# Nanobody substitutions against a Bacillota HMA domain-containing protein

The target is an HMA domain-containing protein from Bacillota.

Target sequence: MADLVATSLKVYGMRDAAAAQRAYDALRQIDGVQQISMNVTLRRINVTHTPRRGITQELVAALRSLGFYAQQKG

Starting nanobody, numbered sequentially along the chain: QVQLQESGGGLVQAGGSLRLSCAASGIILTRLNNAWYRQTPGKQRERIAIIKRSGKKEYVDSVKGRFTISRDDAKNTMYLQMNSLIPEDTAVYYCNLDYKGKDNWIFFWGRGTQVTVSS

Predicted starting complex, target first:
């Protein structure tokens, strides 16, 4: 678990539990993802992952392909 | 900080047995659903066994009768006993924890341990 990093996302359009489940299912498929923490009410997702090049863009792209707008917050 | 450490994988002949362990620190296993997943190349991870927070255990048909999920609460460790192994069981095995509260959903994955079953 050395070299893990966290990406924080604000996810617009993730308005209920069903949407949150779809987001989780898409994100857990991405190679290198090890932890996902979500606040459904605040529409925030924190992903702990390997520092693999391009992984942050893959996380954002996966959410956008579901119809959400995802903005990296840190 | 939550850490999951998988162990017990390896090479075994068909008909043999292995016991996988997933030791957790920084989180109490009985407060989450505890599951084993496996993955073969080119496929998505599949859940094969789960202990729900209720204590209820469920298995997919392909492992029923051969695999047993269990947990030692005092050691905060989950196990998968795998008997009567066949080559089709060859995969990377992952422990998984999940919790869905009212507002907070939390998911953890182990790094995986390779199980290889030779004929």
């Amino acid at each position: 678990m050395a070299d893990l990093v966290a990406t924080s996302l604000k996810v617009y359009g993730m308005r209920d539990a069903a949407a949150a489940q779809r987001a989780y299912d898409a994100l857990r498929q991405i190679d290198g993802v090890q932890q996902i923490s979500m606040n459904v009410t605040l529409r925030r997702i924190n992903v702990t992952h390997t520092p693999r090049r391009g992984i942050t863009q893959e996380l954002v792209a996966a959410l956008r392909s579901l119809g959400f707008y995802a903005q990296q917050k840190g | 900080q939550v850490q999951l450490q998988e162990s017990g994988g390896g090479l075994v002949q068909a008909g043999g047995s292995l016991r996988l362990s997933c030791a957790a620190s920084g989180i109490i296993l009985t407060r989450l659903n505890n599951a084993w997943y496996r993955q073969t190349p080119g496929k998505q991870r599949e859940r094969i066994a789960i202990i729900k927070r209720s204590g209820k255990k469920e298995y997919v048909d392909s492992v029923k009768g051969r695999f047993t999920i269990s947990r030692d609460d005092a050691k905060n460790t989950m196990y998968l006993q795998m008997n009567s192994l066949i080559p089709e069981d060859t995969a990377v095995y992952y422990c998984n924890l999940d919790y869905k509260g009212k507002d907070n959903w939390i998911f953890f994955w182990g790094r995986g341990t390779q199980v290889t079953v030779s004929s």

All structures and binding outcomes here are computed predictions, with no measurements behind them.

## CDR3 beside target Asn39

The first mutant changes aspartate 103 to leucine in the binder's CDR3 loop, and the predicted effect on affinity is detrimental compared with the starting design. Leucine keeps the backbone hydrogen bond to target Val40 but cannot replace the aspartate's hydrogen bond to target Thr41. Binder Asn104 also loses its bond to target Asn39. New contacts with target Tyr24 and Arg28 apparently do not compensate, so Asp103 stays.

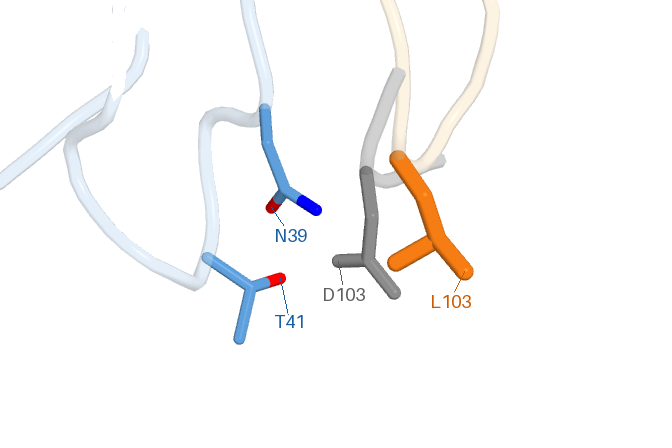
Aspartate 103 to leucine near target Asn39 and Thr41, with the old side chain in gray, the new one in orange and target residues in blue. Dashes in these pictures mark polar contacts in a single prediction; the text goes by what most predictions agree on, which may be fewer bonds.

For asparagine 104 to tryptophan, the computed call is that binding goes up. The asparagine makes a hydrogen bond to target Asn39, whereas the indole ring lies across target Ser37, Met38 and Asn39. Covering this stretch of strand is probably worth more than the polar contact. Binder Asp103 exchanges its bonds to target Val40 and Thr41 for a backbone bond to Asn39. This mutant becomes the best design so far.

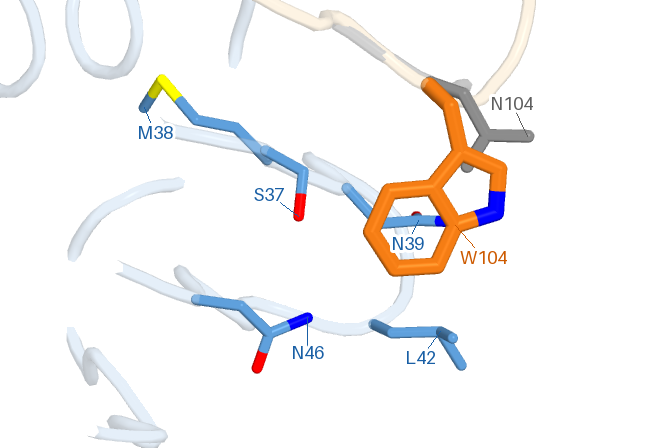
Asparagine 104 to tryptophan, with target Ser37, Met38 and Asn39.

## Along the target strand and the neighboring helix

With phenylalanine 108 changed to histidine, the binder's hold is expected to loosen. Both rings rest on target Gln35, and histidine adds a hydrogen bond to it. An exposed glutamine can bond just as well with water, so that addition may not repay the loss of a larger, less polar ring. Phe108 is kept.

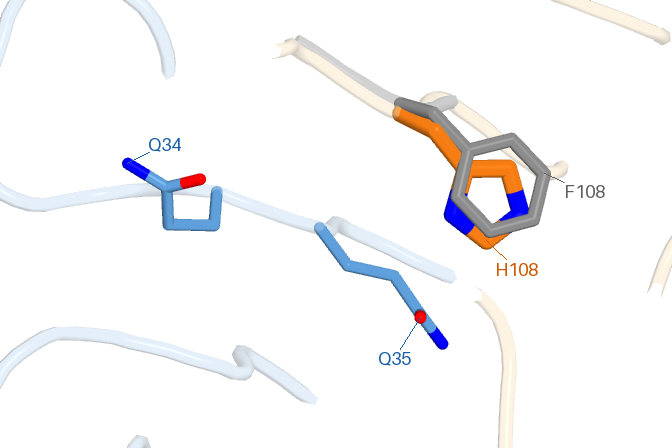
Phenylalanine 108 to histidine, with target Gln34 and Gln35.

Changing phenylalanine 107 to valine has a strongly detrimental effect on predicted affinity. Like phenylalanine, valine touches target Tyr24 in the helix and Ile36 in the strand, and keeps the backbone hydrogen bond to Ile36. Its short, branched side chain presumably fills the space between them less well. Binder Trp104 also slips off target Ser37, and the substitution is dropped.

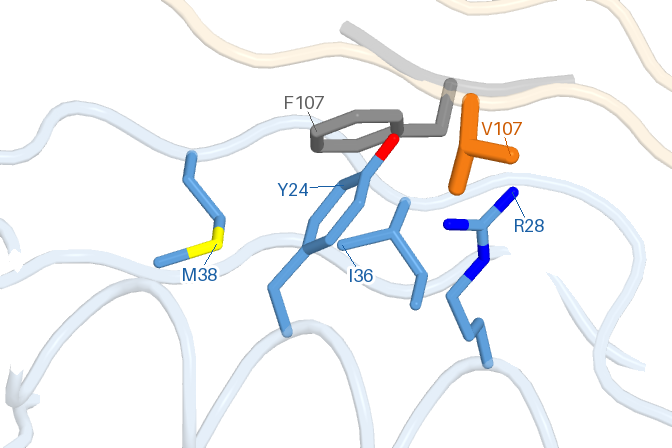
Phenylalanine 107 to valine, with target Tyr24, Arg28, Ile36 and Met38.

The call for aspartate 103 to glycine is that modelled binding falls sharply. The residue's backbone bond moves from target Asn39 to Val40, while binder Trp105 and Ile106 each gain a contact, so the contacts do not explain the drop. Glycine may make the loop more flexible and therefore more costly to fix in its bound shape. Asp103 remains.

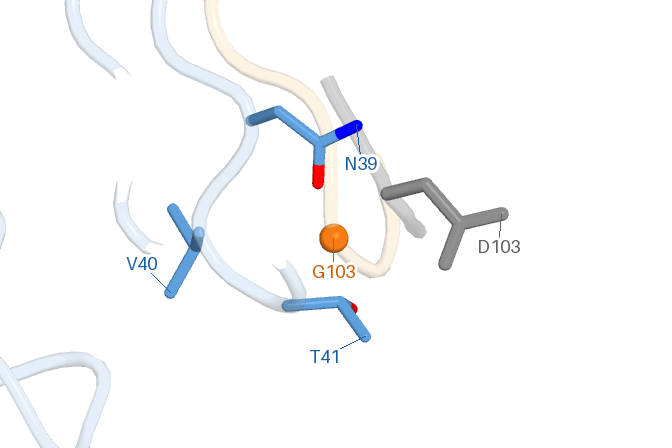
Aspartate 103 to glycine, with target Asn39, Val40 and Thr41.

When phenylalanine 108 is replaced by isoleucine, the predicted hold stays about the same. Isoleucine sits against target Gln35 as the ring does, suggesting that a nonaromatic, hydrophobic side chain can serve here. Elsewhere, binder Asp98 and Lys100 pick up contacts with target Tyr24, with no evident net benefit. The best design so far keeps its phenylalanine.

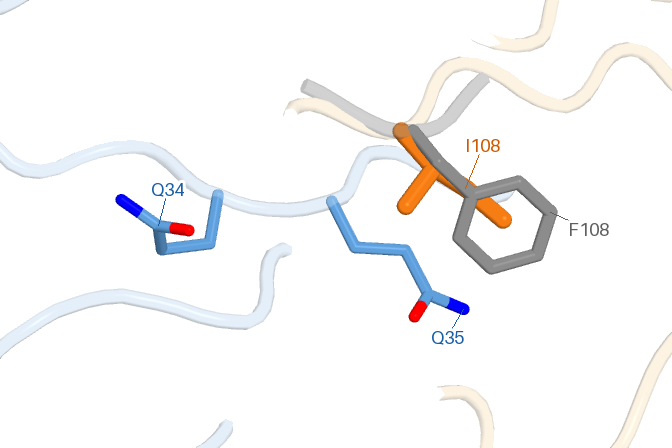
Phenylalanine 108 to isoleucine, with target Gln34 and Gln35.

For phenylalanine 107 to tyrosine, the expected effect on affinity is highly detrimental. The contacts with target Tyr24 and Ile36 and the backbone bond all persist, so they give no direct reason. The added hydroxyl finds no hydrogen-bond partner on the target, and it may be crowded or cut off from water in this nonpolar site. It is not carried forward.

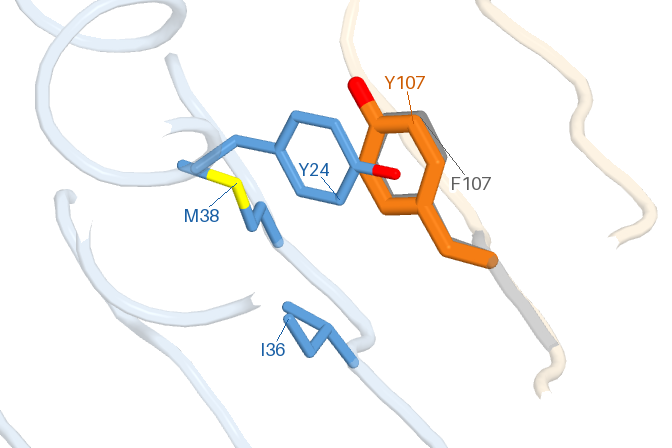
Phenylalanine 107 to tyrosine, with target Tyr24, Ile36 and Met38.

With phenylalanine 107 to aspartate, the computed call is that binding is far down. No reliable bound arrangement emerges, so there are no new contacts to inspect. A short, charged side chain is probably a poor replacement for a ring lying against target Tyr24 and Ile36, since it gives up nonpolar surface and is costly to remove from water. Phe107 stays.

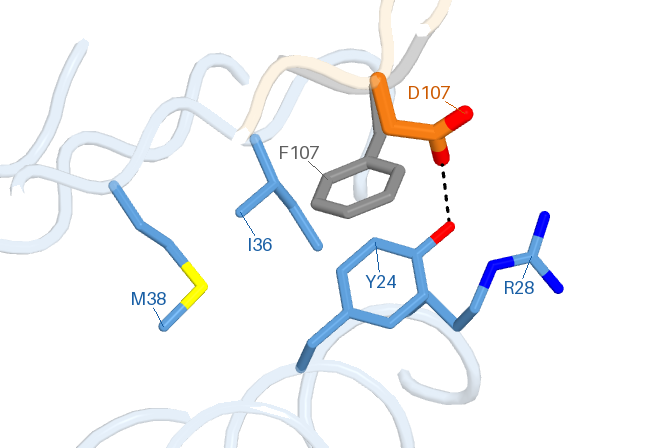
Phenylalanine 107 to aspartate, with target Tyr24, Arg28, Ile36 and Met38.

## The site between target Ala20 and Met38, and the adjacent loop positions

If tryptophan 105 becomes glycine, the hold is predicted to loosen greatly. The tryptophan spans target Ala17, Ala20 and Gln21 in the helix and Met38 in the strand, while its backbone bonds to that of Met38. Glycine has no side chain to fill this space, and the mutant cannot be placed on the target with confidence. That suggests Trp105 is an anchor, and it is retained.

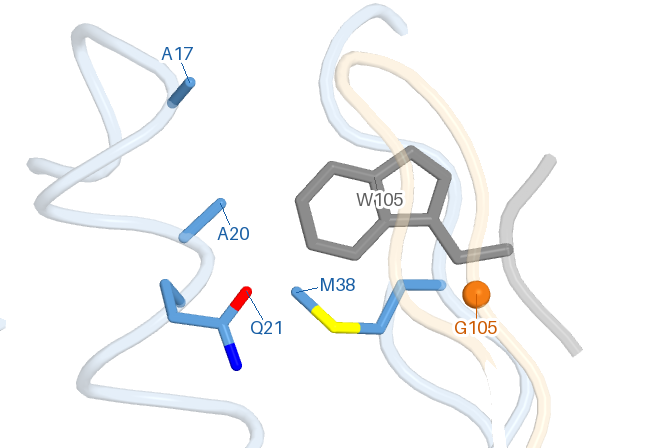
Tryptophan 105 to glycine, with target Ala17, Ala20, Gln21 and Met38.

Substituting aspartate 103 with serine has essentially no expected effect on affinity. Serine preserves the backbone hydrogen bond to target Asn39, and the rest of the interface is unchanged. The negative charge therefore seems dispensable. Taken with leucine and glycine, this points to a preference for a small polar side chain. With nothing gained, Asp103 remains.

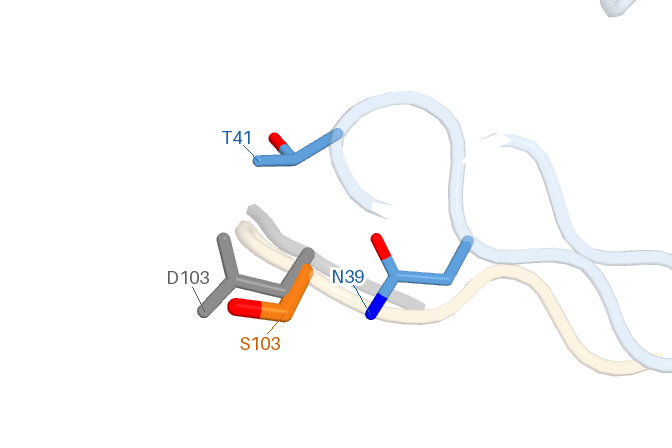
Aspartate 103 to serine, with target Asn39 and Thr41.

For tryptophan 105 to tyrosine, predicted binding is down by a wide margin. Tyrosine keeps the contacts with target Ala20, Gln21 and Met38, reaches Tyr24 and Val40, and trades packing on Ala17 for a hydrogen bond to its backbone. Meanwhile, binder Lys100 loses its bond to target Gln21 and binder Trp104 leaves target Ser37. A single ring likely fits less snugly than the indole, however many residues it touches. The substitution is set aside.

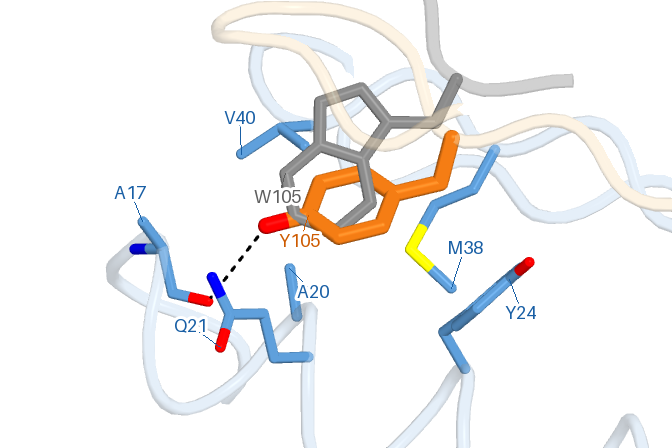
Tryptophan 105 to tyrosine, with target Ala17, Ala20, Gln21, Tyr24, Met38 and Val40.

With tryptophan 105 changed to isoleucine, the modelled hold is much looser. As with glycine, the calculation does not settle on a trustworthy complex. Hydrophobic character alone appears insufficient, and the span from target Ala17 to Met38 seems to need tryptophan's broad, flat shape. Trp105 stays.

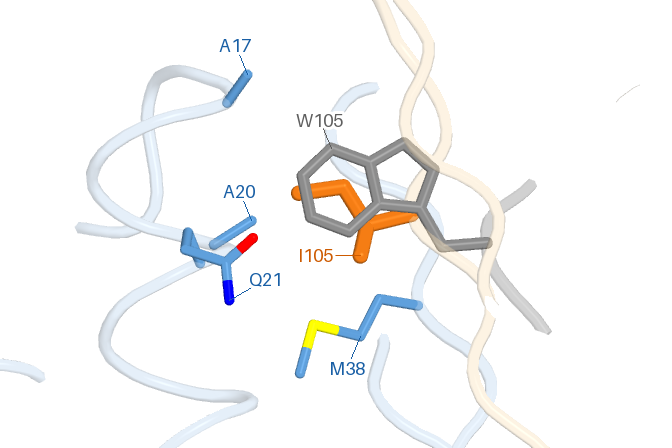
Tryptophan 105 to isoleucine, with target Ala17, Ala20, Gln21 and Met38.

The predicted effect of tryptophan 104 to arginine is detrimental. Where the indole covers target Ser37, Met38 and Asn39, arginine only grazes Met38. Binder Asp103 regains its bonds to target Val40 and Thr41, but that does not make up the difference. As with the original asparagine, a polar side chain seems to offer this surface less than a wide ring does, and Trp104 is kept.

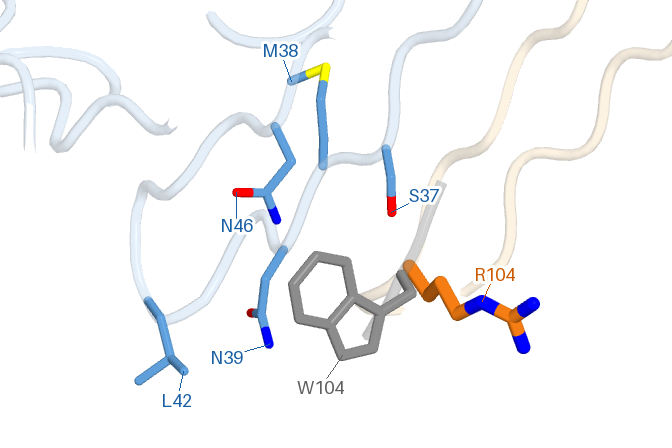
Tryptophan 104 to arginine, with target Ser37, Met38 and Asn39.

## Around target Gln35, Ile36 and Ser37

The computed call for phenylalanine 108 to tryptophan is that binding rises. Target Gln35 is still the partner, and the larger ring probably covers more of it. Binder Ile106 also comes into contact with target Gln35 and Ser37, so some of the gain may come from closer packing along the strand. This mutant, carrying Trp104 and Trp108, becomes the best design so far.

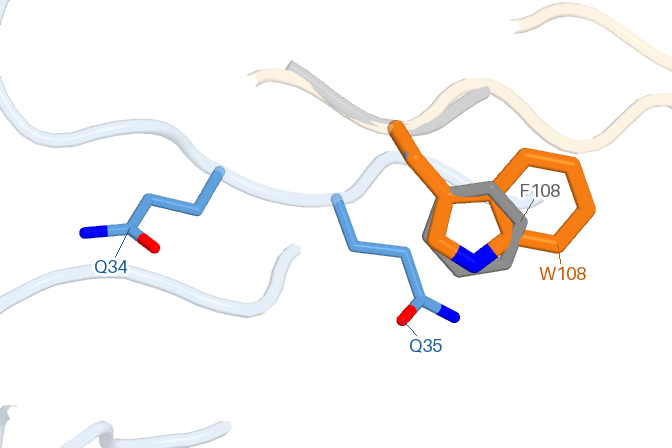
Phenylalanine 108 to tryptophan, with target Gln34 and Gln35.

When the new tryptophan 108 is changed to leucine, the hold is expected to slacken considerably. Leucine still touches target Gln35, but binder Ile106 no longer does, and binder Trp104 loses target Ser37. The large ring may support packing beyond its own position. The comparison here is with tryptophan, a higher bar than the phenylalanine that isoleucine matches. Trp108 is retained.

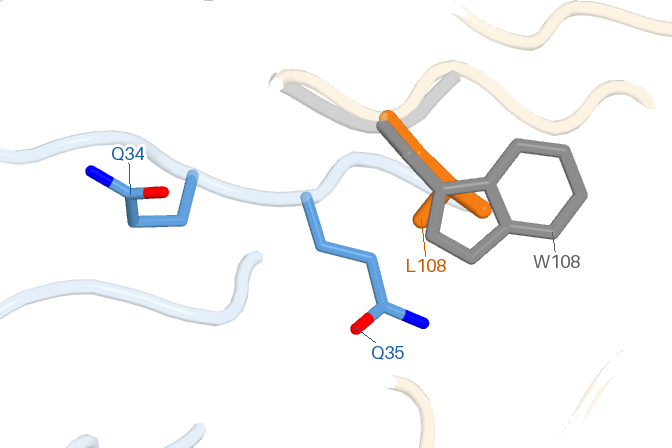
Tryptophan 108 to leucine, with target Gln34 and Gln35.

For isoleucine 106 to leucine, the modelled effect on affinity is beneficial. Leucine keeps the contact with target Ser37 and gives up Gln35, so its own contacts do not explain the gain. Nearby, binder Lys100 settles against target Tyr24, and framework Tyr37 of the binder forms a hydrogen bond to target Arg28 as binder Trp109 stops packing on it. Moving the side-chain branch away from the backbone may let the loop seat differently. Leu106 joins the best design so far.

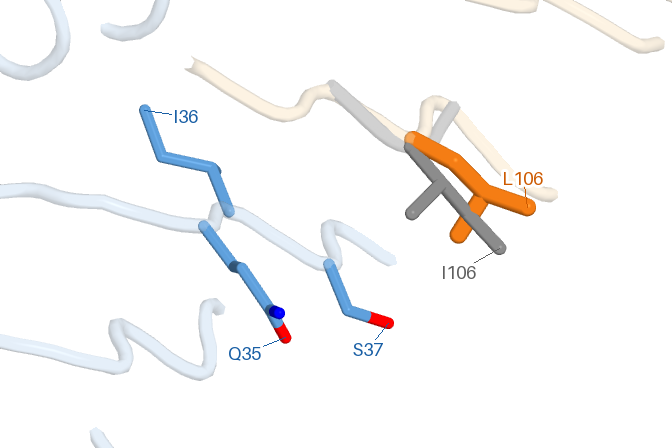
Isoleucine 106 to leucine, with target Gln35, Ile36 and Ser37.

The call for phenylalanine 107 to leucine is that predicted binding is roughly flat. In this background phenylalanine touches target Tyr24, Arg28 and Ile36, and leucine reproduces those contacts and the backbone bond. Binder Asn96 also gains a hydrogen bond to target Arg28. Enough nonpolar reach may matter more than aromaticity, although valine was tried on an earlier design, which limits the comparison. Phe107 stays.

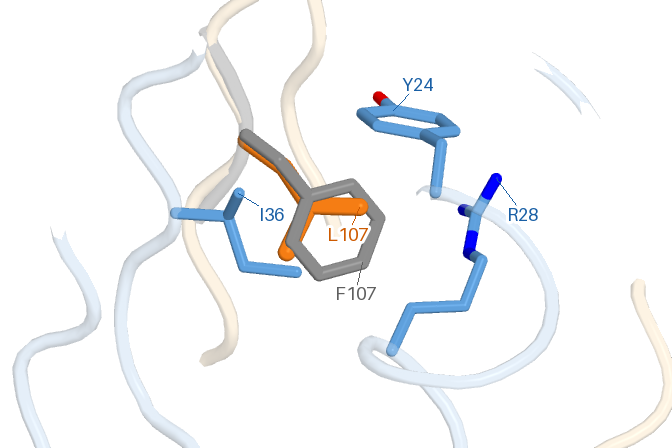
Phenylalanine 107 to leucine, with target Tyr24, Arg28 and Ile36.

With phenylalanine 107 changed to glutamate, the hold is predicted to loosen. Glutamate forms a salt bridge with target Arg28 and a hydrogen bond to Tyr24, and it keeps the backbone bond to Ile36. However, it no longer packs against Ile36, and binder Trp105 loses touch with target Ala17. The polar gains apparently fall short of the lost hydrophobic contact, so the substitution is not kept.

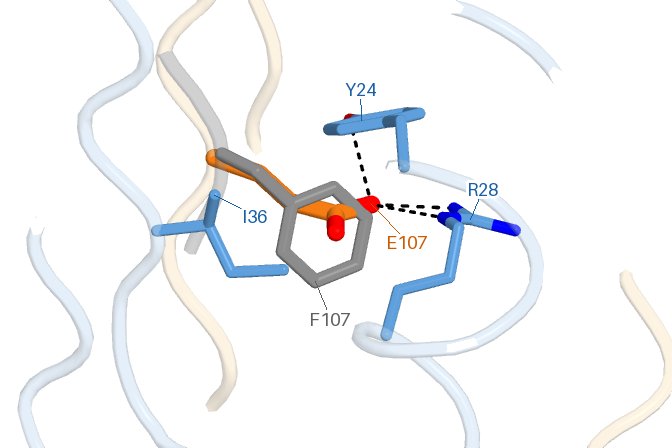
Phenylalanine 107 to glutamate, with target Tyr24, Arg28 and Ile36.

## What the target wants from a binder

The best design overall combines asparagine 104 to tryptophan, isoleucine 106 to leucine and phenylalanine 108 to tryptophan. It is predicted to bind far better than the starting design, with a confidently modelled interface.

Final sequence: QVQLQESGGGLVQAGGSLRLSCAASGIILTRLNNAWYRQTPGKQRERIAIIKRSGKKEYVDSVKGRFTISRDDAKNTMYLQMNSLIPEDTAVYYCNLDYKGKDWWLFWWGRGTQVTVSS

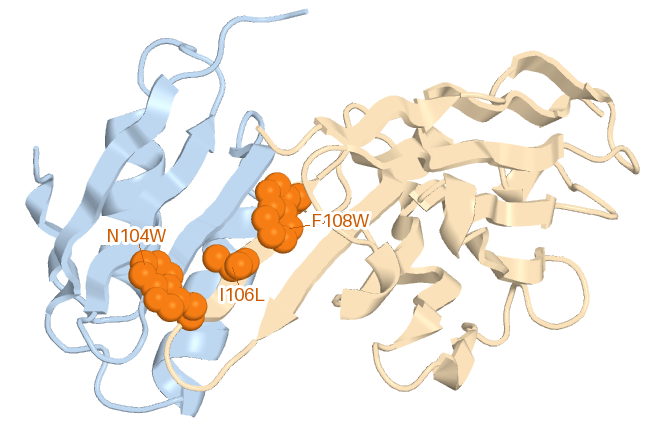
The whole final complex, with the target in pale blue, the binder in pale orange and the side chains that differ from the start as orange spheres.

The predictions favor a CDR3 that runs along the target's strand, with binder residues 103, 105, 107 and 109 making backbone hydrogen bonds to target Val40, Met38, Ile36 and Gln34, respectively. Around this core, binder Tyr37, Asp98 and Lys100 form hydrogen bonds to target Arg28, Tyr24 and Gln21, though these positions were not varied.

Two binder side chains between the target's helix and strand appear to carry the interface. Position 105 calls for tryptophan, with glycine, isoleucine and even tyrosine predicted to be far worse. Position 107 favors phenylalanine and tolerates leucine, but not the shorter valine, tyrosine's hydroxyl or an acidic group.

Over the strand itself, the predictions favor broad rings, with tryptophan at 104 on target Ser37 to Asn39 and at 108 on target Gln35, and leucine at 106 between them. Position 103 suits a small polar residue such as aspartate or serine rather than leucine or glycine. The main trade to avoid is giving up well-fitted nonpolar surface for a new hydrogen bond or salt bridge, which lowers predicted binding at positions 105, 107 and 108.